Side-chain swaps in a minibinder against shikimate kinase

The target is shikimate kinase, the enzyme that phosphorylates shikimate on the route to aromatic amino acids.

Target sequence: MKNIILIGMPGAGKSTVGVLLAKSMGYDFVDADLVIQKQQGTKLQNIIDDRGLDGFKQAEEQALLSINDKKAIIATGGSAVFSAAGMAHLKENGICVYLRVDEQELIRRLTNIKTRGIACRPGETVAEIIAEREVYYNRYADITIDCLNTTAEQVVGMIMDRIK

The starting binder, a helical protein of 90 residues: SEEKKLAEYYISKGVKFISKAFGLDKEEAKELEKRFRKLFEKYPNFAIREFEKIFKKYGVEEIEDPEEARKAALELIKFLMDFEFMFDDN

In silico complex, binder last:
Amino acid sequence: MKNIILIGMPGAGKSTVGVLLAKSMGYDFVDADLVIQKQQGTKLQNIIDDRGLDGFKQAEEQALLSINDKKAIIATGGSAVFSAAGMAHLKENGICVYLRVDEQELIRRLTNIKTRGIACRPGETVAEIIAEREVYYNRYADITIDCLNTTAEQVVGMIMDRIK
Amino acid sequence: SEEKKLAEYYISKGVKFISKAFGLDKEEAKELEKRFRKLFEKYPNFAIREFEKIFKKYGVEEIEDPEEARKAALELIKFLMDFEFMFDDN
């Protein structure tokens, strides 16, 4: 029986969906961000502020490599897919599920429509960020779930239908 | 504190620089300032370091070429947008 690895953009509901999916399947739930915090003895915010994104990614990879759970839902942070070694380790006994949030909705949420002079340019920047990460998510995804206008419960059902 | 003084310096200079480069009005500049303040309040050391890198890379305080000014302003905006994207993590 394989683990379920949840990947996706920040705000995709990985933790919420992960907890509900674990309950439905009788699986354990592992939050990679909590593993990082436990191993580092501090909050993610402090790791980023003190060591920058490079230091955070190093701590994240260490945490991913340390996860050896069985029958678990593993929720990953948004940058986990940048760790080739971490993802390879998780996928050795795991099905990777990409929780895909609609690109246009993410762009709309992140752009400040009220600041017209900035909105056009920041919107292009968000699209570039999304496009870059989409390549990595698609590289590792075994299953992709489109989460547009869905509840967490509906997403759980879609995942369970796909893994039958 | 010295950290708060540096943060205020970079926020003020960054907002003024971006506003000049893109012709922002007062409301747009105030909104941008609020967004930068949220970033600097949460990750002061990291934000200061990244602003310092961008300021040095482009010579932001001495830049006169409008095209170079726009490039530097876009890099500051990309940094803000990258970081705001990270705030929406569930």

The site on the target includes a largely helical stretch from Gln45 to Phe56, a loop from Asn112 to Cys120, nearby helical residues such as Leu110, Ile129 and Arg133, and loops carrying Met9 and Gly78. All structures and outcomes here are computed predictions, not laboratory measurements. Each mutant is made from the best binder so far, the incumbent, and compared with it.

1. Problem: We need a binder at least as good as the incumbent. Does Arg35→Leu clear that bar? Solution: Yes, it is predicted to match the starting design, which stays. In binder helix 2, arginine only grazes the target's Leu110 and Asn112, and leucine only grazes its Thr115. The pose shifts: binder Phe22 gains a backbone hydrogen bond to target Arg121, while binder Phe85 leaves target Ile129. These changes may offset each other.

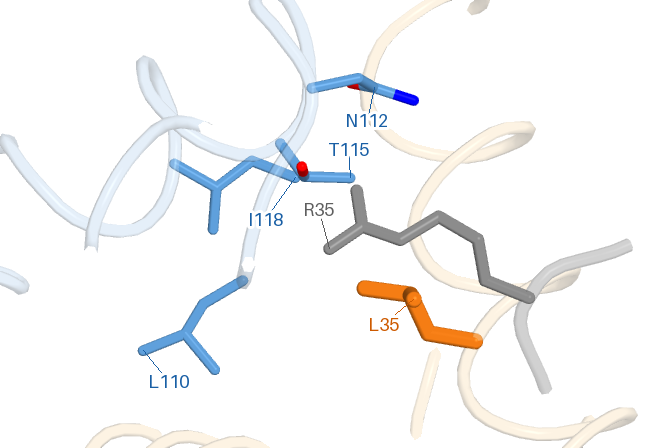
Arg35→Leu near target Leu110, Asn112, Thr115 and Ile118, with the old side chain gray, the new one orange and target residues blue. The close-ups each come from a single predicted structure, whose polar contacts are dashed; a bond that most other predictions lack is treated as absent in the text.

2. Problem: How does Asn45→Lys compare with the incumbent in affinity? Solution: The predictions match closely, so the swap is not kept. In binder helix 3, lysine trades asparagine's side-chain hydrogen bond to target Asp49 for a salt bridge with target Asp50, keeping the backbone bond and packing at Asp49. Neither this charge pairing nor extra packing against the target's long loop brings an evident benefit.

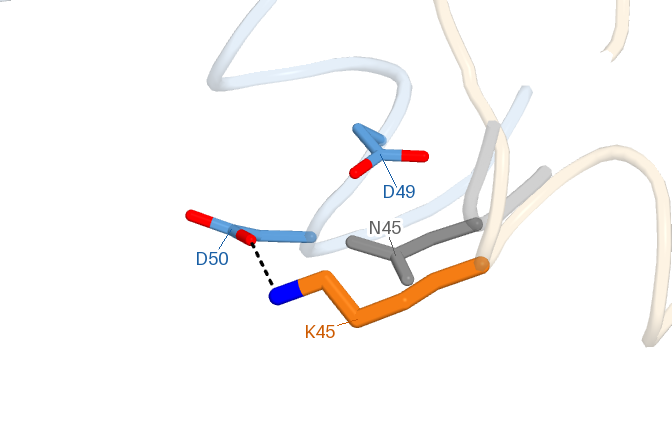
Asn45→Lys beside target Asp49 and Asp50.

3. Problem: Is the binder improved by Phe46→Arg? Solution: It appears not; predicted binding worsens greatly. In binder helix 3, phenylalanine rests against the target's Ile48, Gly52 and Leu53, and its backbone hydrogen-bonds to target Asp49. The mutant cannot be placed reliably, probably because a charged side chain suits this nonpolar patch poorly. Phenylalanine stays.

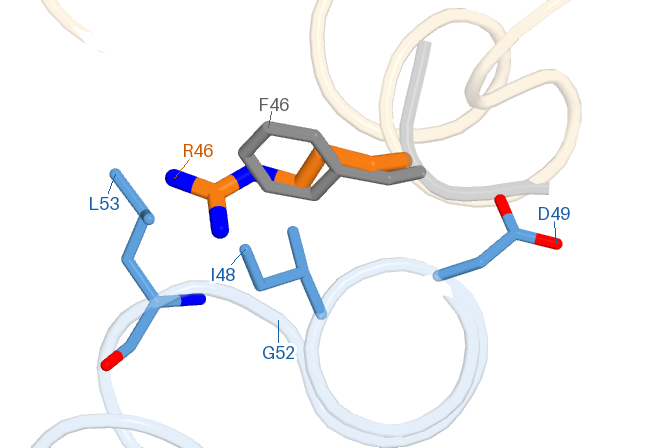
Phe46→Arg laid onto the earlier design's pose, with target Ile48, Asp49, Gly52 and Leu53.

4. Problem: What is the expected affinity change for Phe85→Leu? Solution: An increase, making this mutant the incumbent. In binder helix 4, phenylalanine touches the target's Met9, Leu110 and Ile129. Leucine keeps the first two, and binder Arg35 gains a hydrogen bond to the backbone of target Leu110. A smaller hydrophobic side chain may let the binder settle more comfortably.

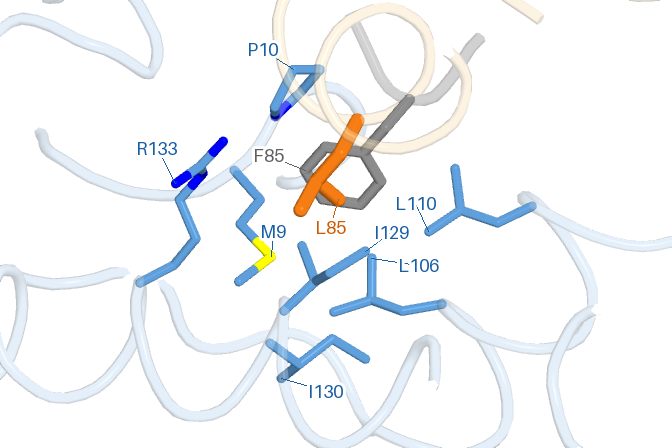
Phe85→Leu among target residues including Met9, Leu110 and Ile129.

5. Problem: Determine whether binding rises after Gly23→Ile with Lys42→Ser. Solution: No, predicted binding falls, and both are dropped. Binder loop position 23 has no lasting target contact either way. Lys42, ending binder helix 2, meets target Gln45 through packing and a backbone hydrogen bond. Serine loses both, and binder Glu28 leaves target Thr115. Those losses could explain the decline, but replacing a flexible glycine might also strain the loop.

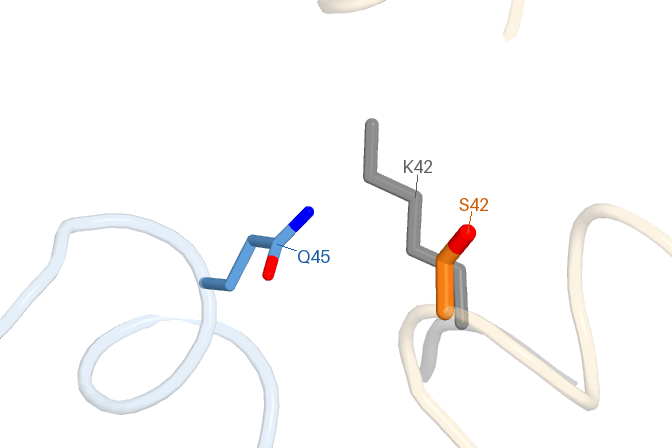
Lys42→Ser beside target Gln45.

6. Problem: Is the Lys4→Glu mutant at least as good as the incumbent? Solution: Yes, it is predicted to be level, and the incumbent stays. Neither residue, in binder helix 1, holds a target contact, which probably explains why reversing the charge is tolerated. A new contact between binder Phe83 and target Ile48 makes no apparent difference.

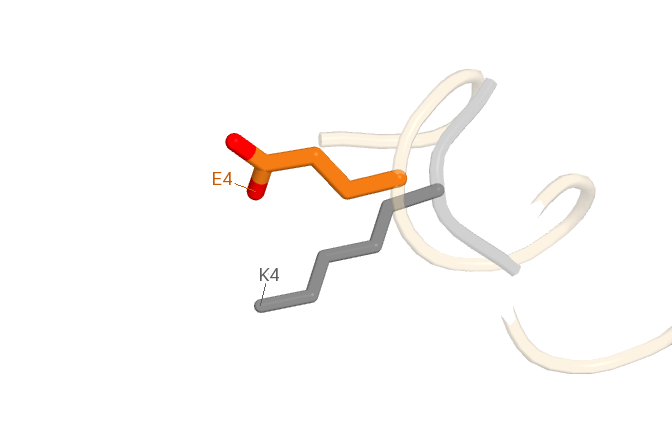
Lys4→Glu, with no target residue close enough to draw.

7. Problem: How does the affinity of Glu27→Asp compare with the incumbent's? Solution: It is computed to be much the same, so glutamate stays. From binder helix 2, glutamate just brushes target Lys114, whereas the shorter aspartate has no steady partner. Binder Glu28 also loses its packing on target Thr115. Both contacts seem dispensable.

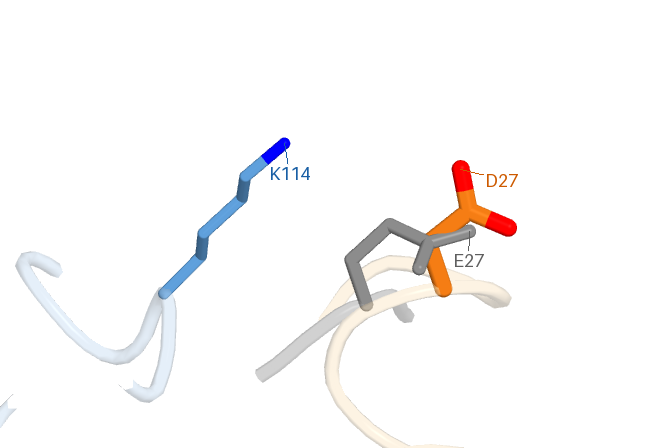
Glu27→Asp near target Lys114.

8. Problem: Is the binder improved by Tyr43→Glu with Glu84→Trp? Solution: It appears not; modelled binding is far worse, and neither is kept. Tyr43, in a binder loop, lies against the target's Gln45, Ile48 and Asp49, while Glu84, in binder helix 4, scarcely reaches target Leu110. No dependable pose emerges for the mutant. Replacing an aromatic ring with an acid beside target Asp49 is a plausible cause, but the bulky tryptophan may contribute too.

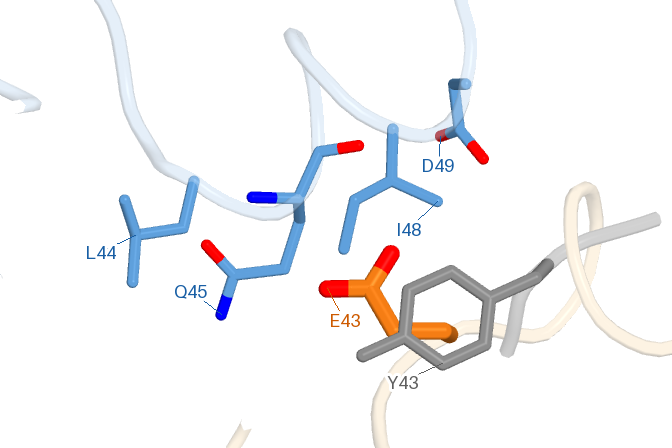
Tyr43→Glu with target Leu44, Gln45, Ile48 and Asp49.

9. Problem: What affinity change is expected for Leu24→Ala? Solution: None to speak of, so the incumbent stands. Leucine in this binder loop leans on target Ile118, and the smaller alanine gives up that contact. This bit of hydrophobic packing apparently contributes little.

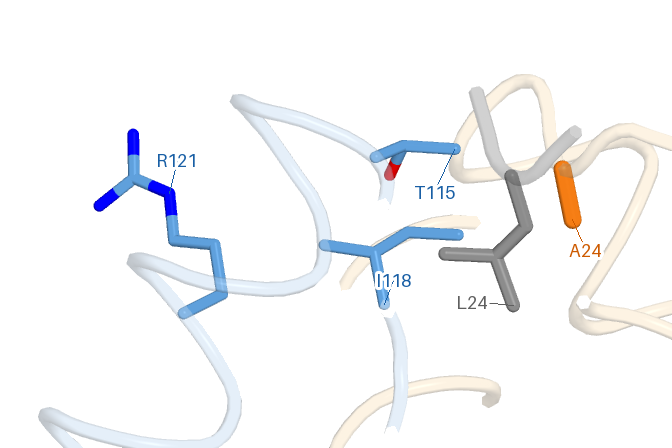
Leu24→Ala near target Thr115, Ile118 and Arg121.

10. Problem: Determine whether binding rises after Asp82→Tyr. Solution: Yes, predicted binding rises, and this mutant becomes the incumbent. Aspartate, in binder helix 4, forms a salt bridge with target Arg133. Tyrosine hydrogen-bonds to that arginine and packs against it and the target's Leu53 and Ile129. Elsewhere, binder Met86 trades target Ser79 for Met9, binder Met81 leaves target Val126, and binder Arg35 loses its bond to target Leu110. Covering nonpolar surface while keeping a polar link seems to outweigh the losses.

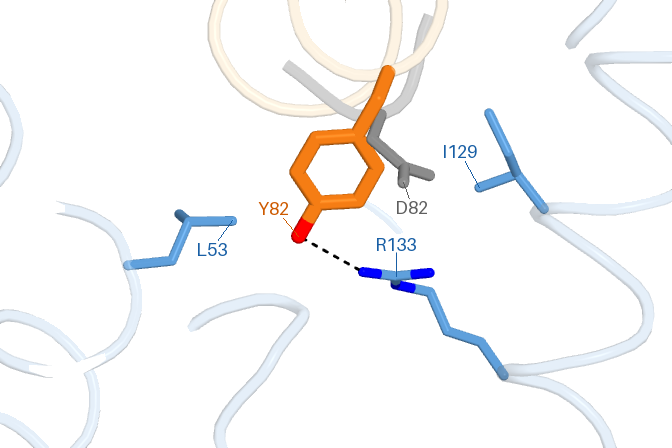
Asp82→Tyr with target Leu53, Ile129 and Arg133.

11. Problem: A mutant must at least equal the incumbent. Does Pro44→Leu? Solution: No, it is predicted to fall short, so proline stays. Proline opens binder helix 3 and sits against target Asp49. Leucine replaces that packing with a backbone hydrogen bond to the same residue. Proline's rigid ring may shape the start of the helix in a way that the new bond cannot make up for.

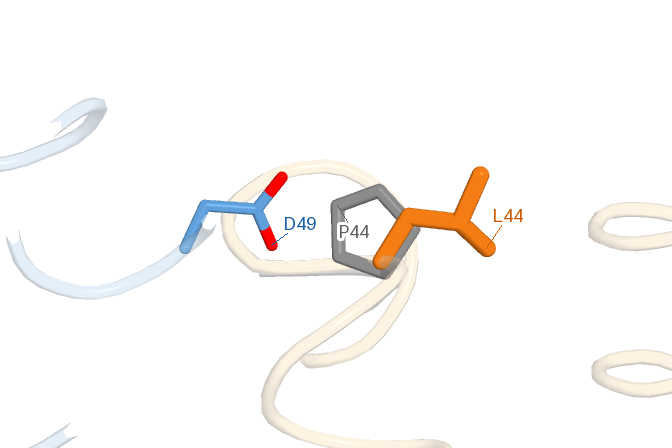
Pro44→Leu beside target Asp49.

12. Problem: How does a mutant with Leu24→Tyr and Phe83→Met compare with the incumbent? Solution: It is predicted to outperform it, and takes its place. Binder loop residue Leu24 by now hardly meets target Ile118, whereas tyrosine lies along target Lys114 and hydrogen-bonds to its backbone. In binder helix 4, methionine reaches target Leu53, where phenylalanine had no steady contact. Binder Glu28 also gains a salt bridge with target Arg116, and binder Phe87 meets target Phe56. Either swap, or both, could be responsible.

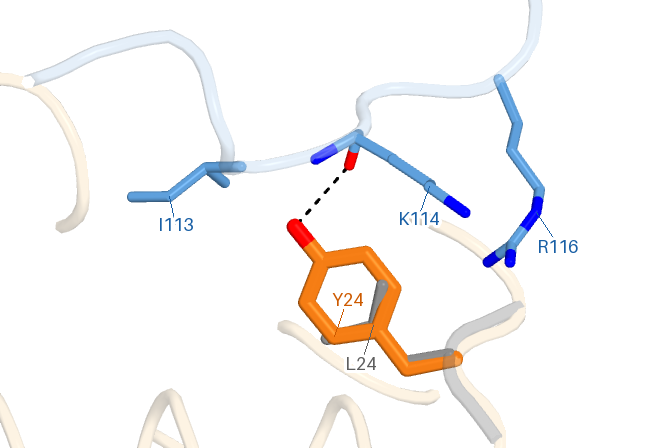
Leu24→Tyr, with the old binder laid onto the new pose, near target Ile113, Lys114 and Arg116.

13. Problem: Is the binder improved by Asn45→Leu? Solution: It appears not; predicted binding is about the same, and asparagine stays. Leucine cannot make the side-chain hydrogen bond from binder helix 3 to target Asp49, but keeps the packing and backbone bond. Binder Arg35 also leaves target Ile113. Neither loss seems costly.

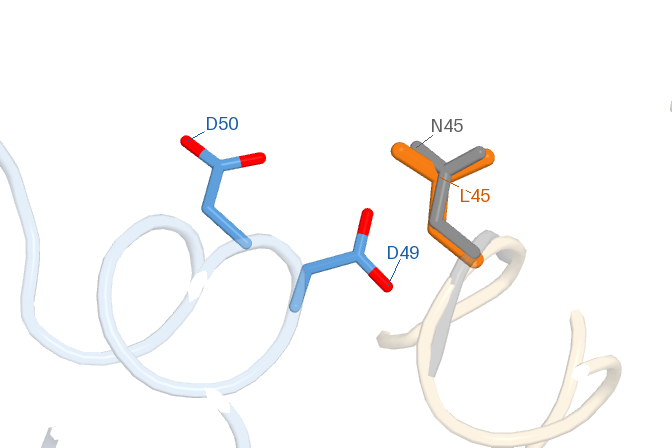
Asn45→Leu beside target Asp49 and Asp50.

14. Problem: What is the expected affinity change for Asn45→His? Solution: Essentially none, leaving the incumbent in place. Histidine, also polar, reproduces asparagine's packing and both hydrogen bonds to target Asp49, which fits the level result.

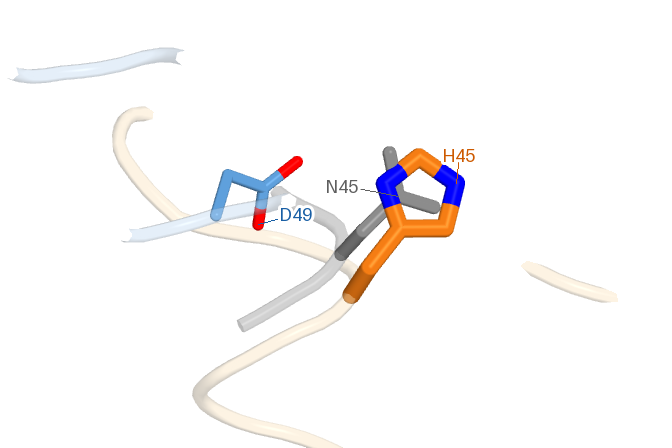
Asn45→His beside target Asp49.

15. Problem: Determine whether binding rises after Glu3→Asp with Asn45→Ala. Solution: No, computed binding stays flat, and neither is kept. Position 3, in binder helix 1, has no stable target contact with either acid. Alanine at binder position 45 retains only the backbone hydrogen bond to target Asp49. Every residue tried there keeps that bond, suggesting that the backbone matters more than the side chain.

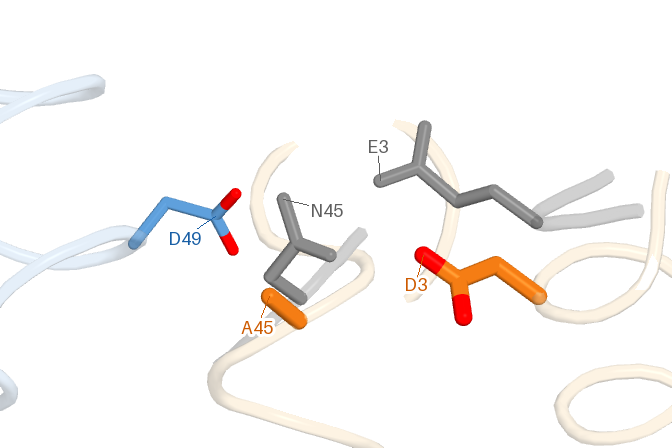
Asn45→Ala and Glu3→Asp, with target Asp49.

16. Problem: Does Met86→Tyr clear the bar set by the incumbent? Solution: Yes, it is predicted to match it, though a tie leaves methionine in place. In binder helix 4, both residues touch the target's Met9, Pro10 and Arg133. Tyrosine gives up target Gly78 for packing on target Ile129 and a hydrogen bond to that residue's backbone, apparently an even exchange.

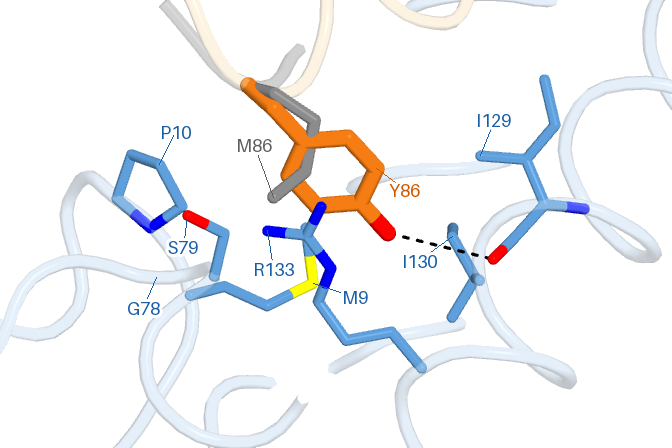
Met86→Tyr among target residues including Met9, Pro10, Gly78, Ile129 and Arg133.

17. Problem: How does Pro44→Arg with Phe46→Ile compare with the incumbent in affinity? Solution: It is predicted to fall far short, and is discarded. In binder helix 3, arginine replaces proline's packing on target Asp49 with a backbone hydrogen bond, as leucine did. Isoleucine keeps the target's Asp49, Gly52 and Leu53 but misses its Ile48. Binder Tyr43 also leaves target Asp49, and binder Leu74 leaves target Cys120. Losing proline's rigidity and phenylalanine's reach may both hurt, though their shares cannot be separated.

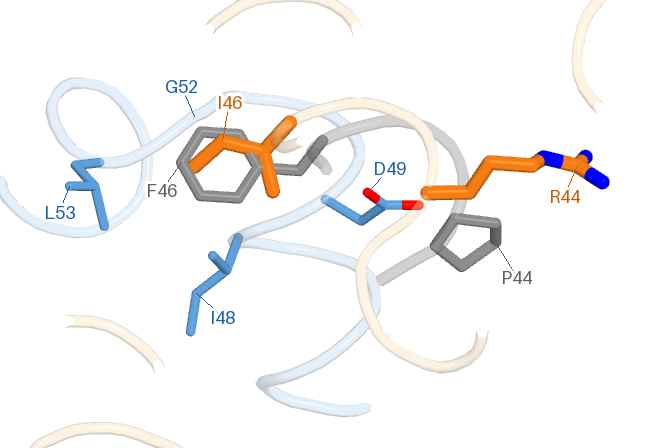
Phe46→Ile and Pro44→Arg with target Ile48, Asp49, Gly52 and Leu53.

The best design overall is mutant 12, carrying Leu24→Tyr, Asp82→Tyr, Phe83→Met and Phe85→Leu. It is predicted to bind far better than the starting design, and its interface is modelled with confidence.

Final sequence: SEEKKLAEYYISKGVKFISKAFGYDKEEAKELEKRFRKLFEKYPNFAIREFEKIFKKYGVEEIEDPEEARKAALELIKFLMYMELMFDDN

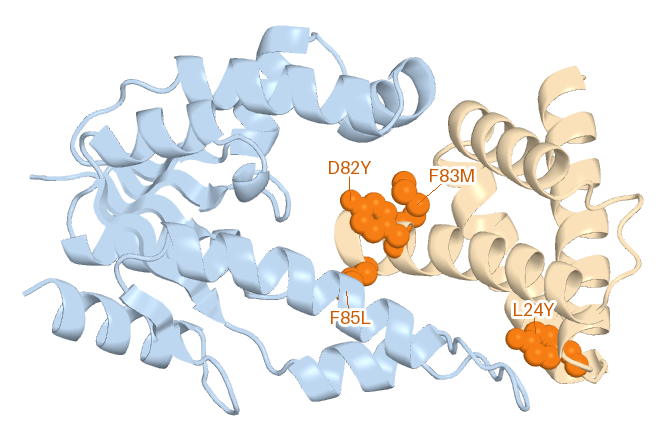
The final complex, with the target pale blue, the binder pale orange and side chains that differ from the start as orange spheres.

Against the target's Gln45 to Leu53 stretch, the predictions favor a binder with a rigid proline at 44 and an aromatic phenylalanine at 46. Binder Lys42 and Tyr43 also look worth keeping, although each was changed only alongside another swap. Binder position 45 accepts small, polar, nonpolar or positively charged side chains.

Against the target's Met9, Leu53, Leu110, Ile129 and Arg133, they favor a largely hydrophobic face on binder helix 4: leucine over phenylalanine at 85, tyrosine over aspartate at 82, and either methionine or tyrosine at 86. Binder Tyr24 and Met83 are favored as a pair, reaching the target's Lys114 and Leu53 respectively.

The predictions argue against arginine at binder position 46, against replacing its Pro44, and against the pairs Gly23→Ile with Lys42→Ser and Tyr43→Glu with Glu84→Trp. The swaps tried at peripheral binder positions 3, 4, 27 and 35 offer no expected gain.